User: The target is a bacterial restriction endonuclease type IV Mrr domain-containing protein: MGKGLEFQINQHNKRIRKELHKRLHAMDATEFEQFVGHRLLADLGFEDIEVTKRCKDGGIDVRGTLVVEEVIRIRMAVQVKKWKNNVGTETVQQVRGSLGTHEQGLIITTGDFSPRARAEAARPNAVPVALMNGEQLVAILADKQIGITRNSHDIFELVDADELADSSA

The starting nanobody, numbered sequentially along its chain, is: QVQLQESGGGLVQPGGSLRLSCIASGRTFDILVMGWFRQVPGKERTFVSGILWYRGDTYYVNSVKGRFTISRDRAKNTVYLQMNSLKPEDTAVYYCAALMKSTLQFYWGQGTQVTVSS

Folding the sequences together gives this model.
């Protein structure tokens, strides 16, 4: 039931997401930080966004307030890495150490995170640090139609012959 | 990702109480906020209550303040909604929801029916 067509569509969409990922890797680092702050995070519900320049490794690049359902307000400090290699534990620790009072950390990378970095970010009773890798970033951009457009087409399929014979009147 | 399984819905008389539970599984370490939404047929799903998973701060819409209490047990990956002094206008399908850190999007349970009628 359309499995061949669905497979081809899925393969095409995977190729497009890979191409978007390559374009993100190719962006200028400063341009990428501005894009994350003013396009991506704004579309995700962040308010009072400040894109800052910190002159130290592991410094915070963007700050803002994530507003959820107009009631919940979470102050977020975001580090942005345009980076192909895995983000390690040290980066998670540096972000956590740079958080102000009542801030939660988020690391966005075009690459990925090492298993140890993930364990460190999820460490119990420590201030949480959220992790967004390149695949997650691309998926969000596709969903928000940033850098990708979405087209829809009708797919016609026949019903079972028994359903035609069973028509109600 | 995360899977959410609700329980505790049912039929109750006005003034009665119910306690909803929602067990999270999968990527539970990635949860930023757990919460409850409700939906009346033909209407949009609306926020009821939420809890910051790490800090435990709680939030309520005005219509349920003082009647509903949200709580969580992180060791059991469970969020609860204690609903007291129920009114007919609380009748709805209640959805458990998790806002995930890595996507900043809500993921939903299947819903549990709460009916308040005499």
């Amino acid at each position: 039931m359309g499995k061949g067509l669905e497979f081809q569509i899925n393969q095409h969409n995977k190729r497009i997401r890979k191409e978007l990922h390559k374009r993100l890797h190719a962006m200028d680092a400063t341009e990428f930080e501005q894009f994350v702050g003013h396009r991506l995070l704004a579309d995700l519900g962040f308010e009072d966004i400040e894109v800052t320049k910190r002159c130290k490794d592991g410094g915070i690049d963007v700050r803002g307030t994530l507003v959820v359902e107009e009631v919940i307000r979470i102050r977020m400090a975001v580090q942005v890495k345009k980076w192909k290699n895995n983000v390690g534990t040290e980066t998670v620790q540096q972000v956590r150490g740079s958080l102000g009072t009542h801030e939660q950390g988020l690391i966005i990378t075009t690459g990925d995170f090492s298993p140890r970095a993930r364990a460190e970010a999820a460490r119990p009773n420590a201030v949480p640090v959220a992790l967004m890798n390149g695949e997650q970033l691309v998926a969000i951009l596709a969903d928000k139609q940033i850098g990708i457009t979405r087209n829809s087409h009708d797919i016609f399929e026949l019903v079972d012959a028994d359903e035609l014979a069973d028509s109600s009147a | 990702q995360v899977q959410l399984q609700e329980s505790g819905g049912g039929l109750v008389q006005p003034g009665g109480s119910l306690r909803l539970s929602c067990i999270a599984s999968g990527r539970t370490f990635d949860i930023l906020v757990m919460g409850w939404f409700r939906q009346v047929p033909g209407k949009e799903r609306t926020f009821v209550s939420g809890i910051l998973w790490y800090r435990g701060d709680t939030y309520y819409v005005n219509s349920v303040k003082g009647r509903f209490t949200i709580s969580r047990d992180r060791a059991k990956n469970t969020v609860y909604l204690q609903m007291n002094s129920l009114k007919p206008e609380d009748t709805a399908v209640y959805y458990c929801a998790a806002l995930m850190k890595s996507t900043l999007q809500f993921y939903w349970g299947q819903g549990t029916q709460v009916t308040v009628s005499s």

Expert: Every structure here, and every gain, loss or tie, is a computational estimate rather than a measurement.

User: Following F29M, Y54L, R55D and Y59V, how does the nanobody's binding compare with the start?

Expert: It is predicted to bind comparably, so the start stays. In CDR2, Leu54 only grazes the target loop that Tyr54 lay against, Asp55 loses the hydrogen bond to target His102, and Val59 still meets Val71 and Ile72. In CDR1, Met29 loosens from target Ala122. The contacts don't explain why these losses cost so little.

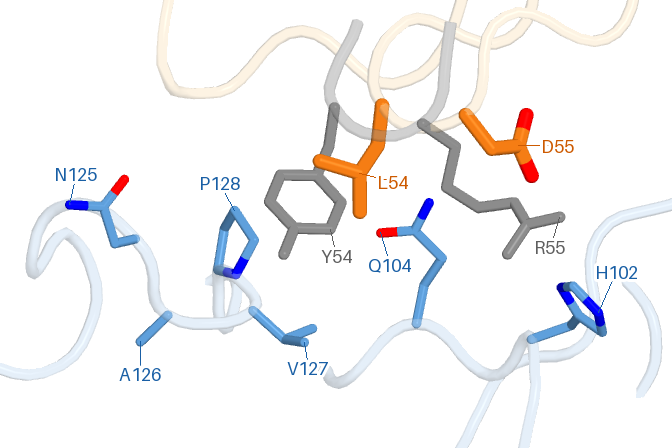
Y54L and R55D near target His102 and Asn125 to Pro128, with old side chains gray, new ones orange and target residues blue. Each close-up shows one of several predicted models, with close polar atoms joined by dashes; the description keeps to bonds found in a majority of the models.

User: Is the binder improved by S102P and L104W in CDR3?

Expert: It appears so in the predictions, and both carry forward. Pro102 trades serine's hydrogen bond to target Gln136 for packing on Leu131 and Met132. Where Leu104 met target Phe46, Trp104 also reaches Leu44, Leu66 and Leu106. Together they probably bury more hydrophobic surface.

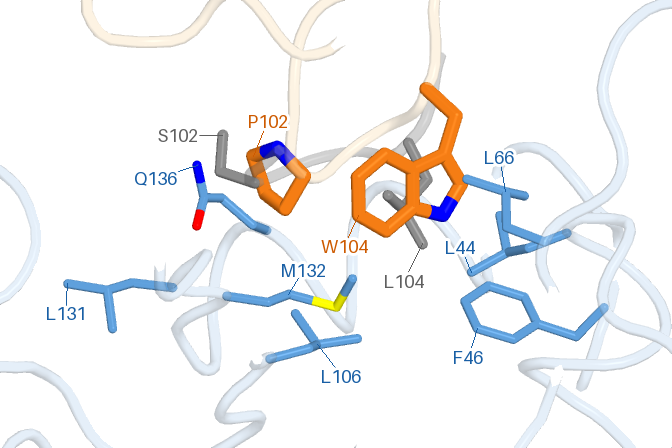
L104W and S102P with target Leu44, Phe46, Leu131 and Met132.

User: Do V33L and Y54S push affinity up or down?

Expert: Down, by prediction. Leu33 in CDR1 meets target Ile72 as valine did. Ser54 keeps only target Pro128, losing tyrosine's broader packing and backbone hydrogen bonds to Asn125 and Val127, a plausible cause.

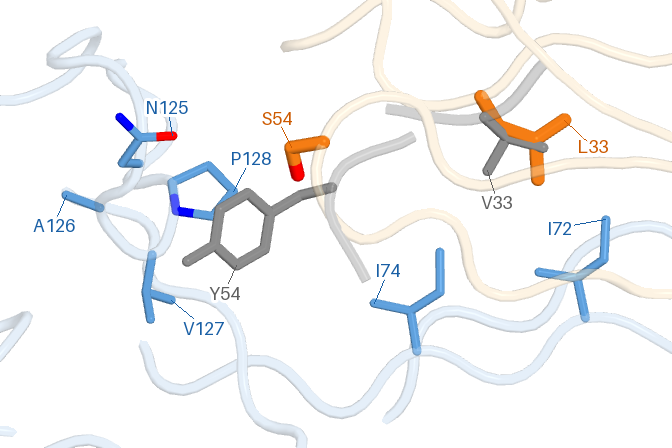
Y54S and V33L with target Ile72 and Asn125 to Pro128.

User: Is the R55N, K101M variant an improvement over the best design so far?

Expert: No, it is modelled as on par and isn't kept. Asn55 lets go of target His102, suggesting that contact is dispensable. Met101 in CDR3 rests on target Ala130 as lysine did.

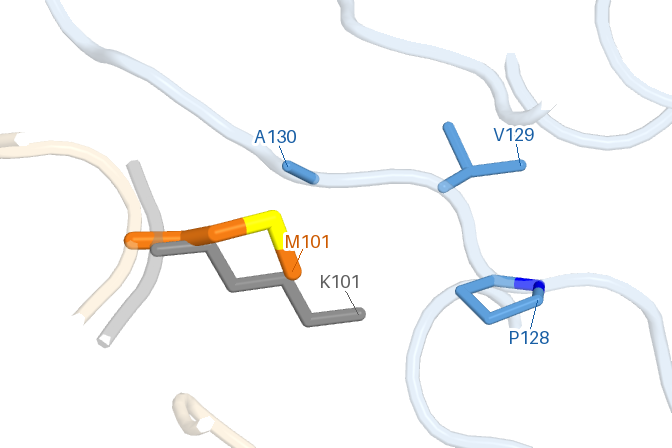
K101M beside target Pro128 to Ala130.

User: After V33M and P102S, how does binding compare?

Expert: It is predicted to be far worse. Met33 still meets target Ile72, but Ser102 gives up Leu131 and Met132 and only brushes Gln136. The binder's Leu99 also leaves target Val68. Either change could be responsible.

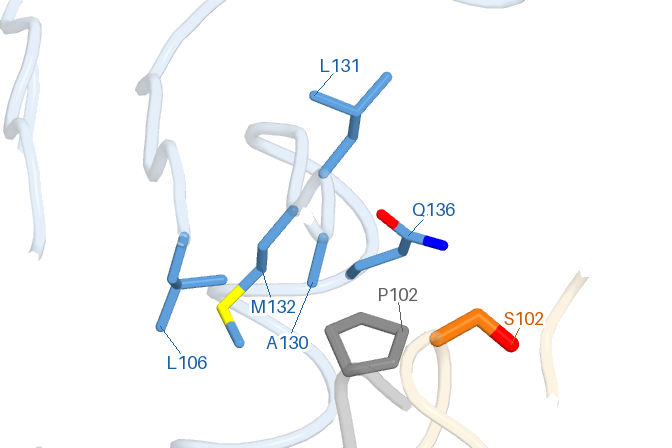
P102S near target Leu131, Met132 and Gln136.

User: Do Y54F and K101L improve the binder?

Expert: They are predicted to, and both join the best design so far. Phe54 lacks tyrosine's hydrogen bonds but covers the target loop from Asn125 to Pro128. Leu101 stays on target Ala130, a nonpolar spot that may suit it better than lysine. The binder's Trp104 also gains a hydrogen bond to the target's Leu44 backbone.

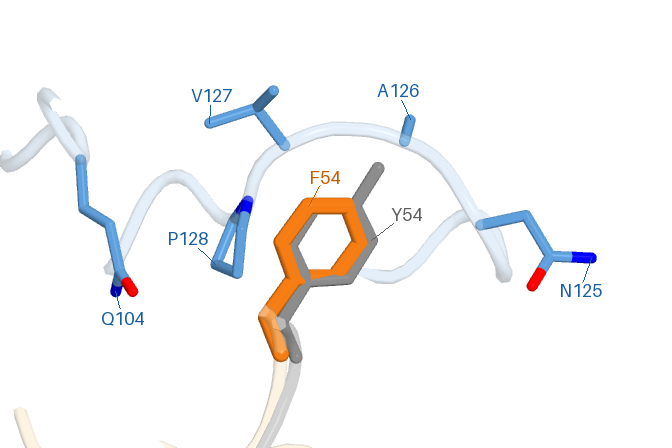
Y54F against target Asn125 to Pro128.

User: Which way do L52V, Y59L, L99F and L101N move affinity?

Expert: Sharply down, as computed. Val52 keeps target Ile74, Phe99 adds Leu66, and Asn101 bonds to the Leu131 backbone. However, Leu59 loses tyrosine's hydrogen bond to the target's Arg73 backbone, and the binder's Leu32, Phe47 and Phe54 each shed contact. No single cause stands out.

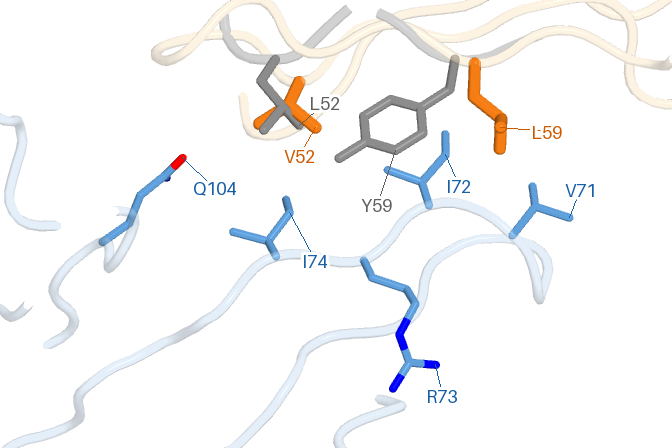
Y59L and L52V along target Val71 to Ile74.

User: Is the variant with R55N, L101M, P102S and W104L an improvement?

Expert: No, it is a predicted step backward. Leu104 keeps target Leu44 and Phe46 but loses Leu66, Leu106, Met132 and the backbone bond, while Ser102 makes only glancing contact. Asn55 and Met101 were tolerated earlier, so the reversions at 102 and 104 are the likelier cause.

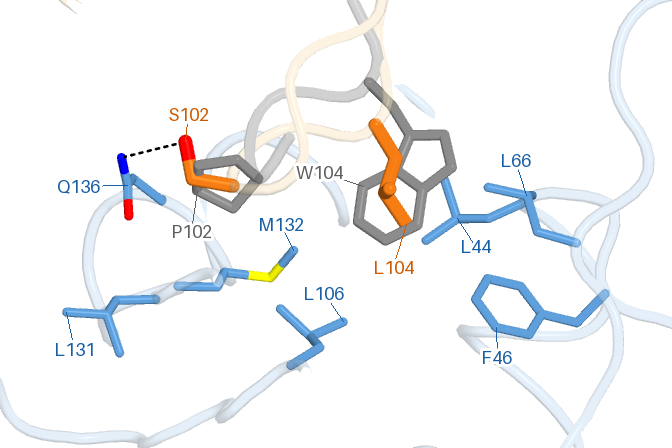
W104L and P102S with target Leu44, Phe46, Leu131 and Met132.

User: With L52H and T103D, how does binding compare?

Expert: It is expected to be similar, so neither is kept. His52 in CDR2 sits on target Ile74 as leucine did. In CDR3, Thr103 only skimmed target Ile140, so little seems lost when Asp103 drifts clear.

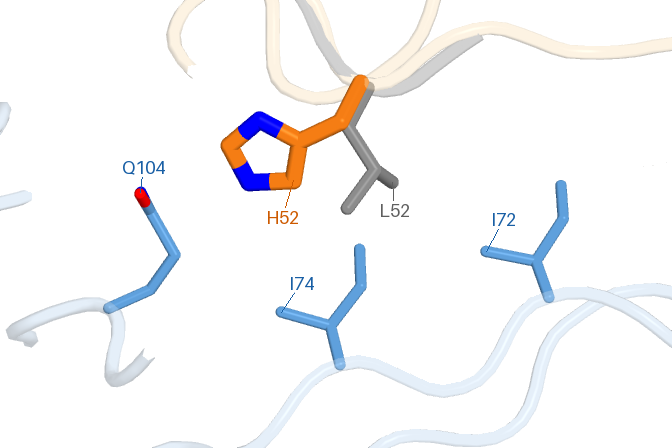
L52H beside target Ile74.

User: Is the binder improved by F29W and P102W?

Expert: It appears not; predicted binding worsens greatly. Trp29 loses a faint contact with target Ala122, and Trp102 leaves Leu131 and Met132 for Gln136. Tryptophan may be too bulky for proline's place.

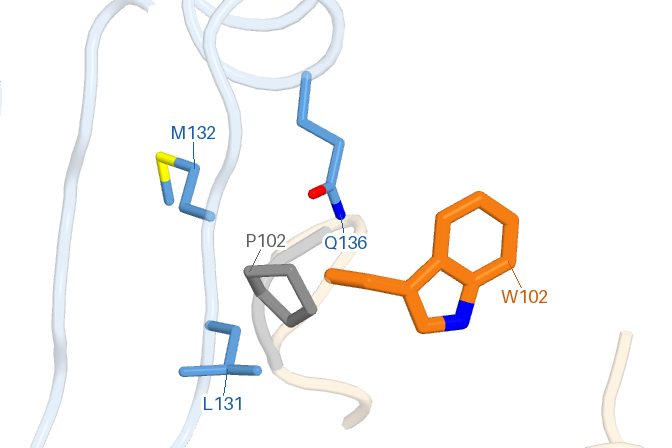
P102W near target Leu131, Met132 and Gln136.

User: Do F29R, L52H, R55G and M100L raise or lower affinity?

Expert: They raise it in the model, and all carry forward. Arg29 settles against target Ala122, which phenylalanine only grazed. His52 keeps target Ile74, Gly55 gives up the bond to His102, and CDR3 position 100 stays free of steady contact. The binder's Leu32 gains target Gln104. Arg29's closer fit may help, but the credit can't be separated.

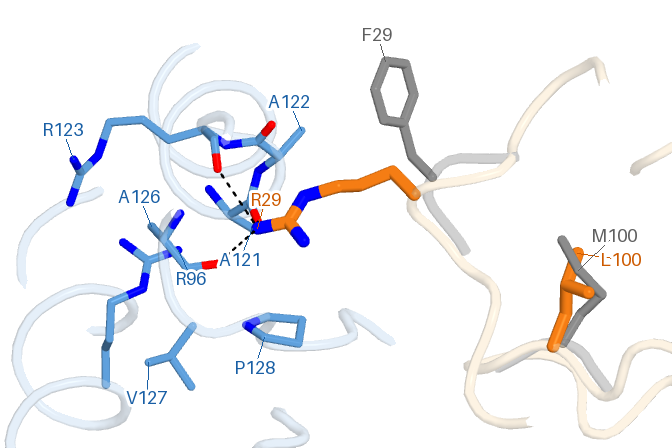
F29R and M100L, with target Arg96, Ala122 and nearby residues.

User: Does the G55R, P102L variant improve on the best design so far?

Expert: No, it is a large computed setback. Arg55 returns to target His102 and bonds to the Glu103 backbone, and Leu102 retains Leu131 and Met132. Yet the binder's Trp104 loses its backbone bond, hinting that proline's rigid ring helps shape CDR3.

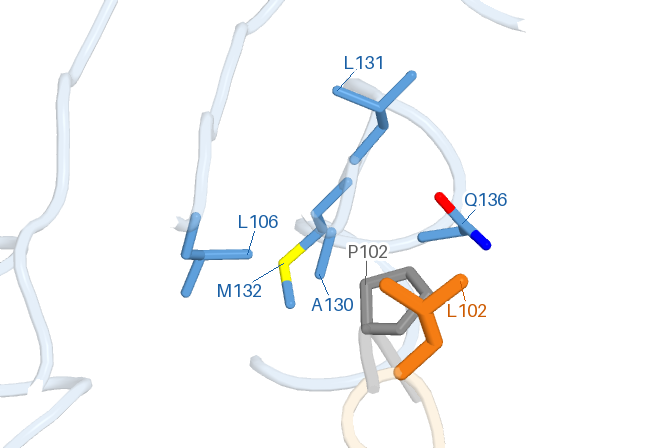
P102L beside target Leu131 and Met132.

User: Following F54L, Y59R, L101D and P102V, how does binding compare?

Expert: It is predicted to be far worse, with no reliable binding arrangement from which to read contacts. All four replaced residues had packed against the target, and two become charged, which may suit those largely nonpolar spots poorly.

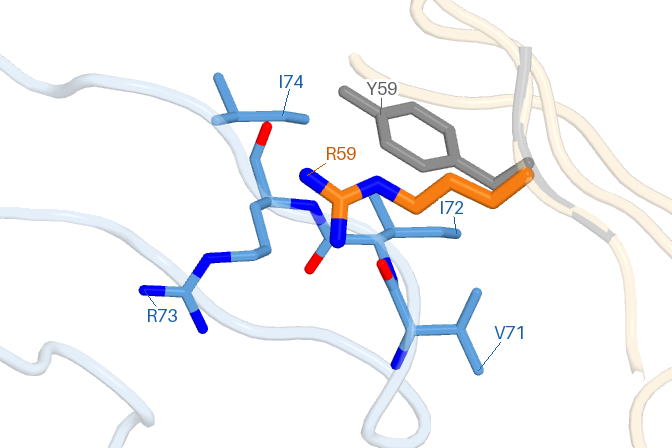
Y59R near target Val71 to Ile74, with the variant laid onto the earlier design's pose.

User: Is the binder improved by G50L, F54D, L101A and T103E?

Expert: It appears not; modelled binding falls steeply. Asp54 loses target Val127, Ala101 hardly reaches Ala130, and Glu103 just skims Ile140. Leu50 in CDR2 gains target Glu69 and Ile72 but may crowd the binder's Phe47, which leaves Ile72. The backbone bonds made by Tyr59 and Trp104 also vanish.

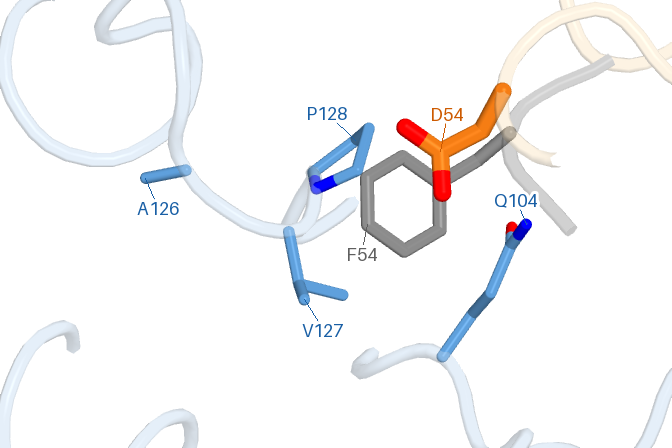
F54D beside target Val127 and Pro128.

User: Do R29L, G55D, Y59H and F106L push affinity up or down?

Expert: Far down, by prediction, and the nanobody shifts on the target. Leu29 leaves target Ala122, and His59 loses tyrosine's packing and backbone bond along Val71 to Arg73. Asp55 bonds to target His102 and CDR3's Leu106 meets Val68 and Glu69, apparently without compensating.

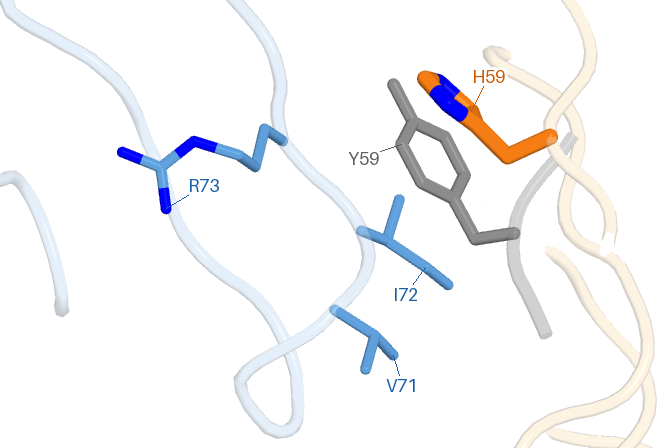
Y59H along target Val71 to Arg73.

User: Is the L32I, L99P variant an improvement?

Expert: No, it is a major predicted step backward. Ile32 preserves CDR1's contacts with target Ile74 and Gln104, but Pro99 nearly loses Val68. Proline here may distort CDR3, since the binder's Trp104 also loses its backbone bond.

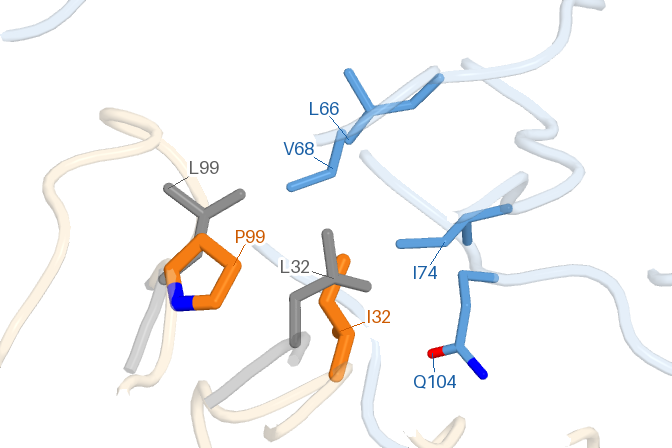
L32I and L99P with target Val68, Ile74 and Gln104.

User: After R29F and P102S, how does binding compare?

Expert: It is computed to be worse. Phe29 loses target Ala122, Ser102 only brushes Leu131 and Met132, and the binder's Trp104 trades target Leu106 for Ile140. This fits a preference for arginine and proline, though neither is isolated.

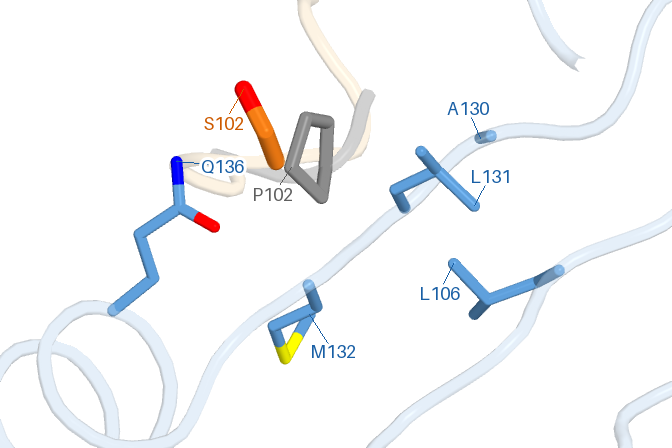
P102S near target Leu131, Met132 and Gln136.

User: Is the binder improved by V33F and G50P?

Expert: It appears not; predicted binding is much worse. Phe33 adds target Val68 and Pro50 presses on Ile72, but the binder's Tyr59 loses Ile72 and its bond to Arg73. Crowding around that target strand is a possible reason.

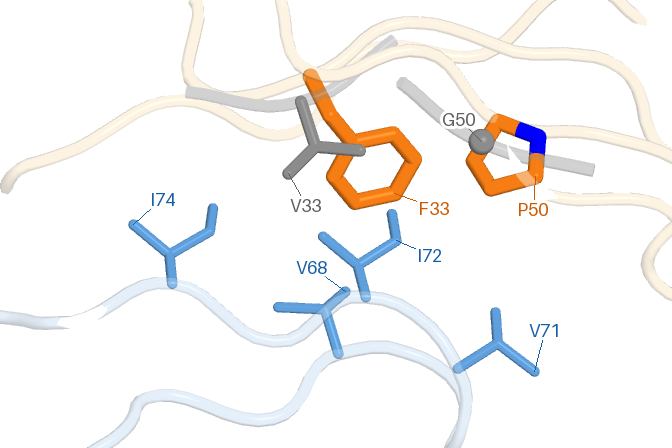
V33F and G50P around target Val68 and Ile72.

User: Which design is best overall, and what does this target want?

Expert: The design carrying F29R, L52H, Y54F, R55G, M100L, K101L, S102P and L104W is predicted to bind far better than the start, with a confidently modelled interface: QVQLQESGGGLVQPGGSLRLSCIASGRTRDILVMGWFRQVPGKERTFVSGIHWFGGDTYYVNSVKGRFTISRDRAKNTVYLQMNSLKPEDTAVYYCAALLLPTWQFYWGQGTQVTVSS

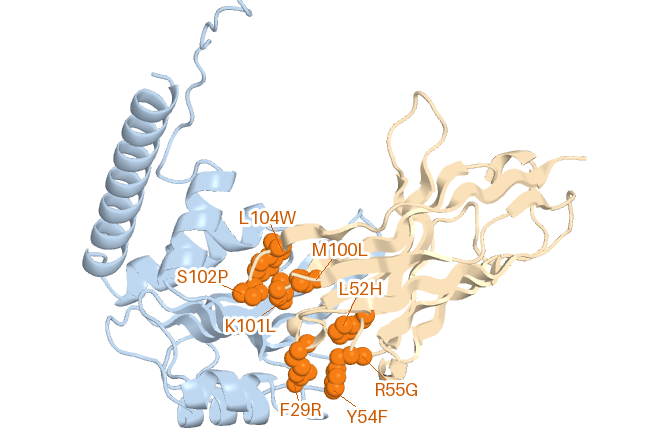
The final complex, with the target pale blue, the binder pale orange and side chains that differ from the start as orange spheres.

The predictions favor mostly hydrophobic packing. In CDR3, that means a large aromatic, Trp104, against target Leu44, Phe46, Leu66, Leu106 and Met132, a compact Pro102 on Leu131 and Met132, and leucines at 99 and 101 on Val68 and Ala130. In CDR2, they favor Phe54 on the target's Val127 and Pro128, and Tyr59 along Val71 to Arg73. The binder's Leu32, Val33, Phe37, Phe47 and His52 cover the target from Glu69 to Ile74, while Arg29 reaches Ala122. Position 55 seems to need no hydrogen bond.

Although the changes always came in groups, the predictions argue against replacing Pro102, shrinking Trp104, enlarging 33 or 50, and placing proline at 99 or small polar residues at 54 or 101.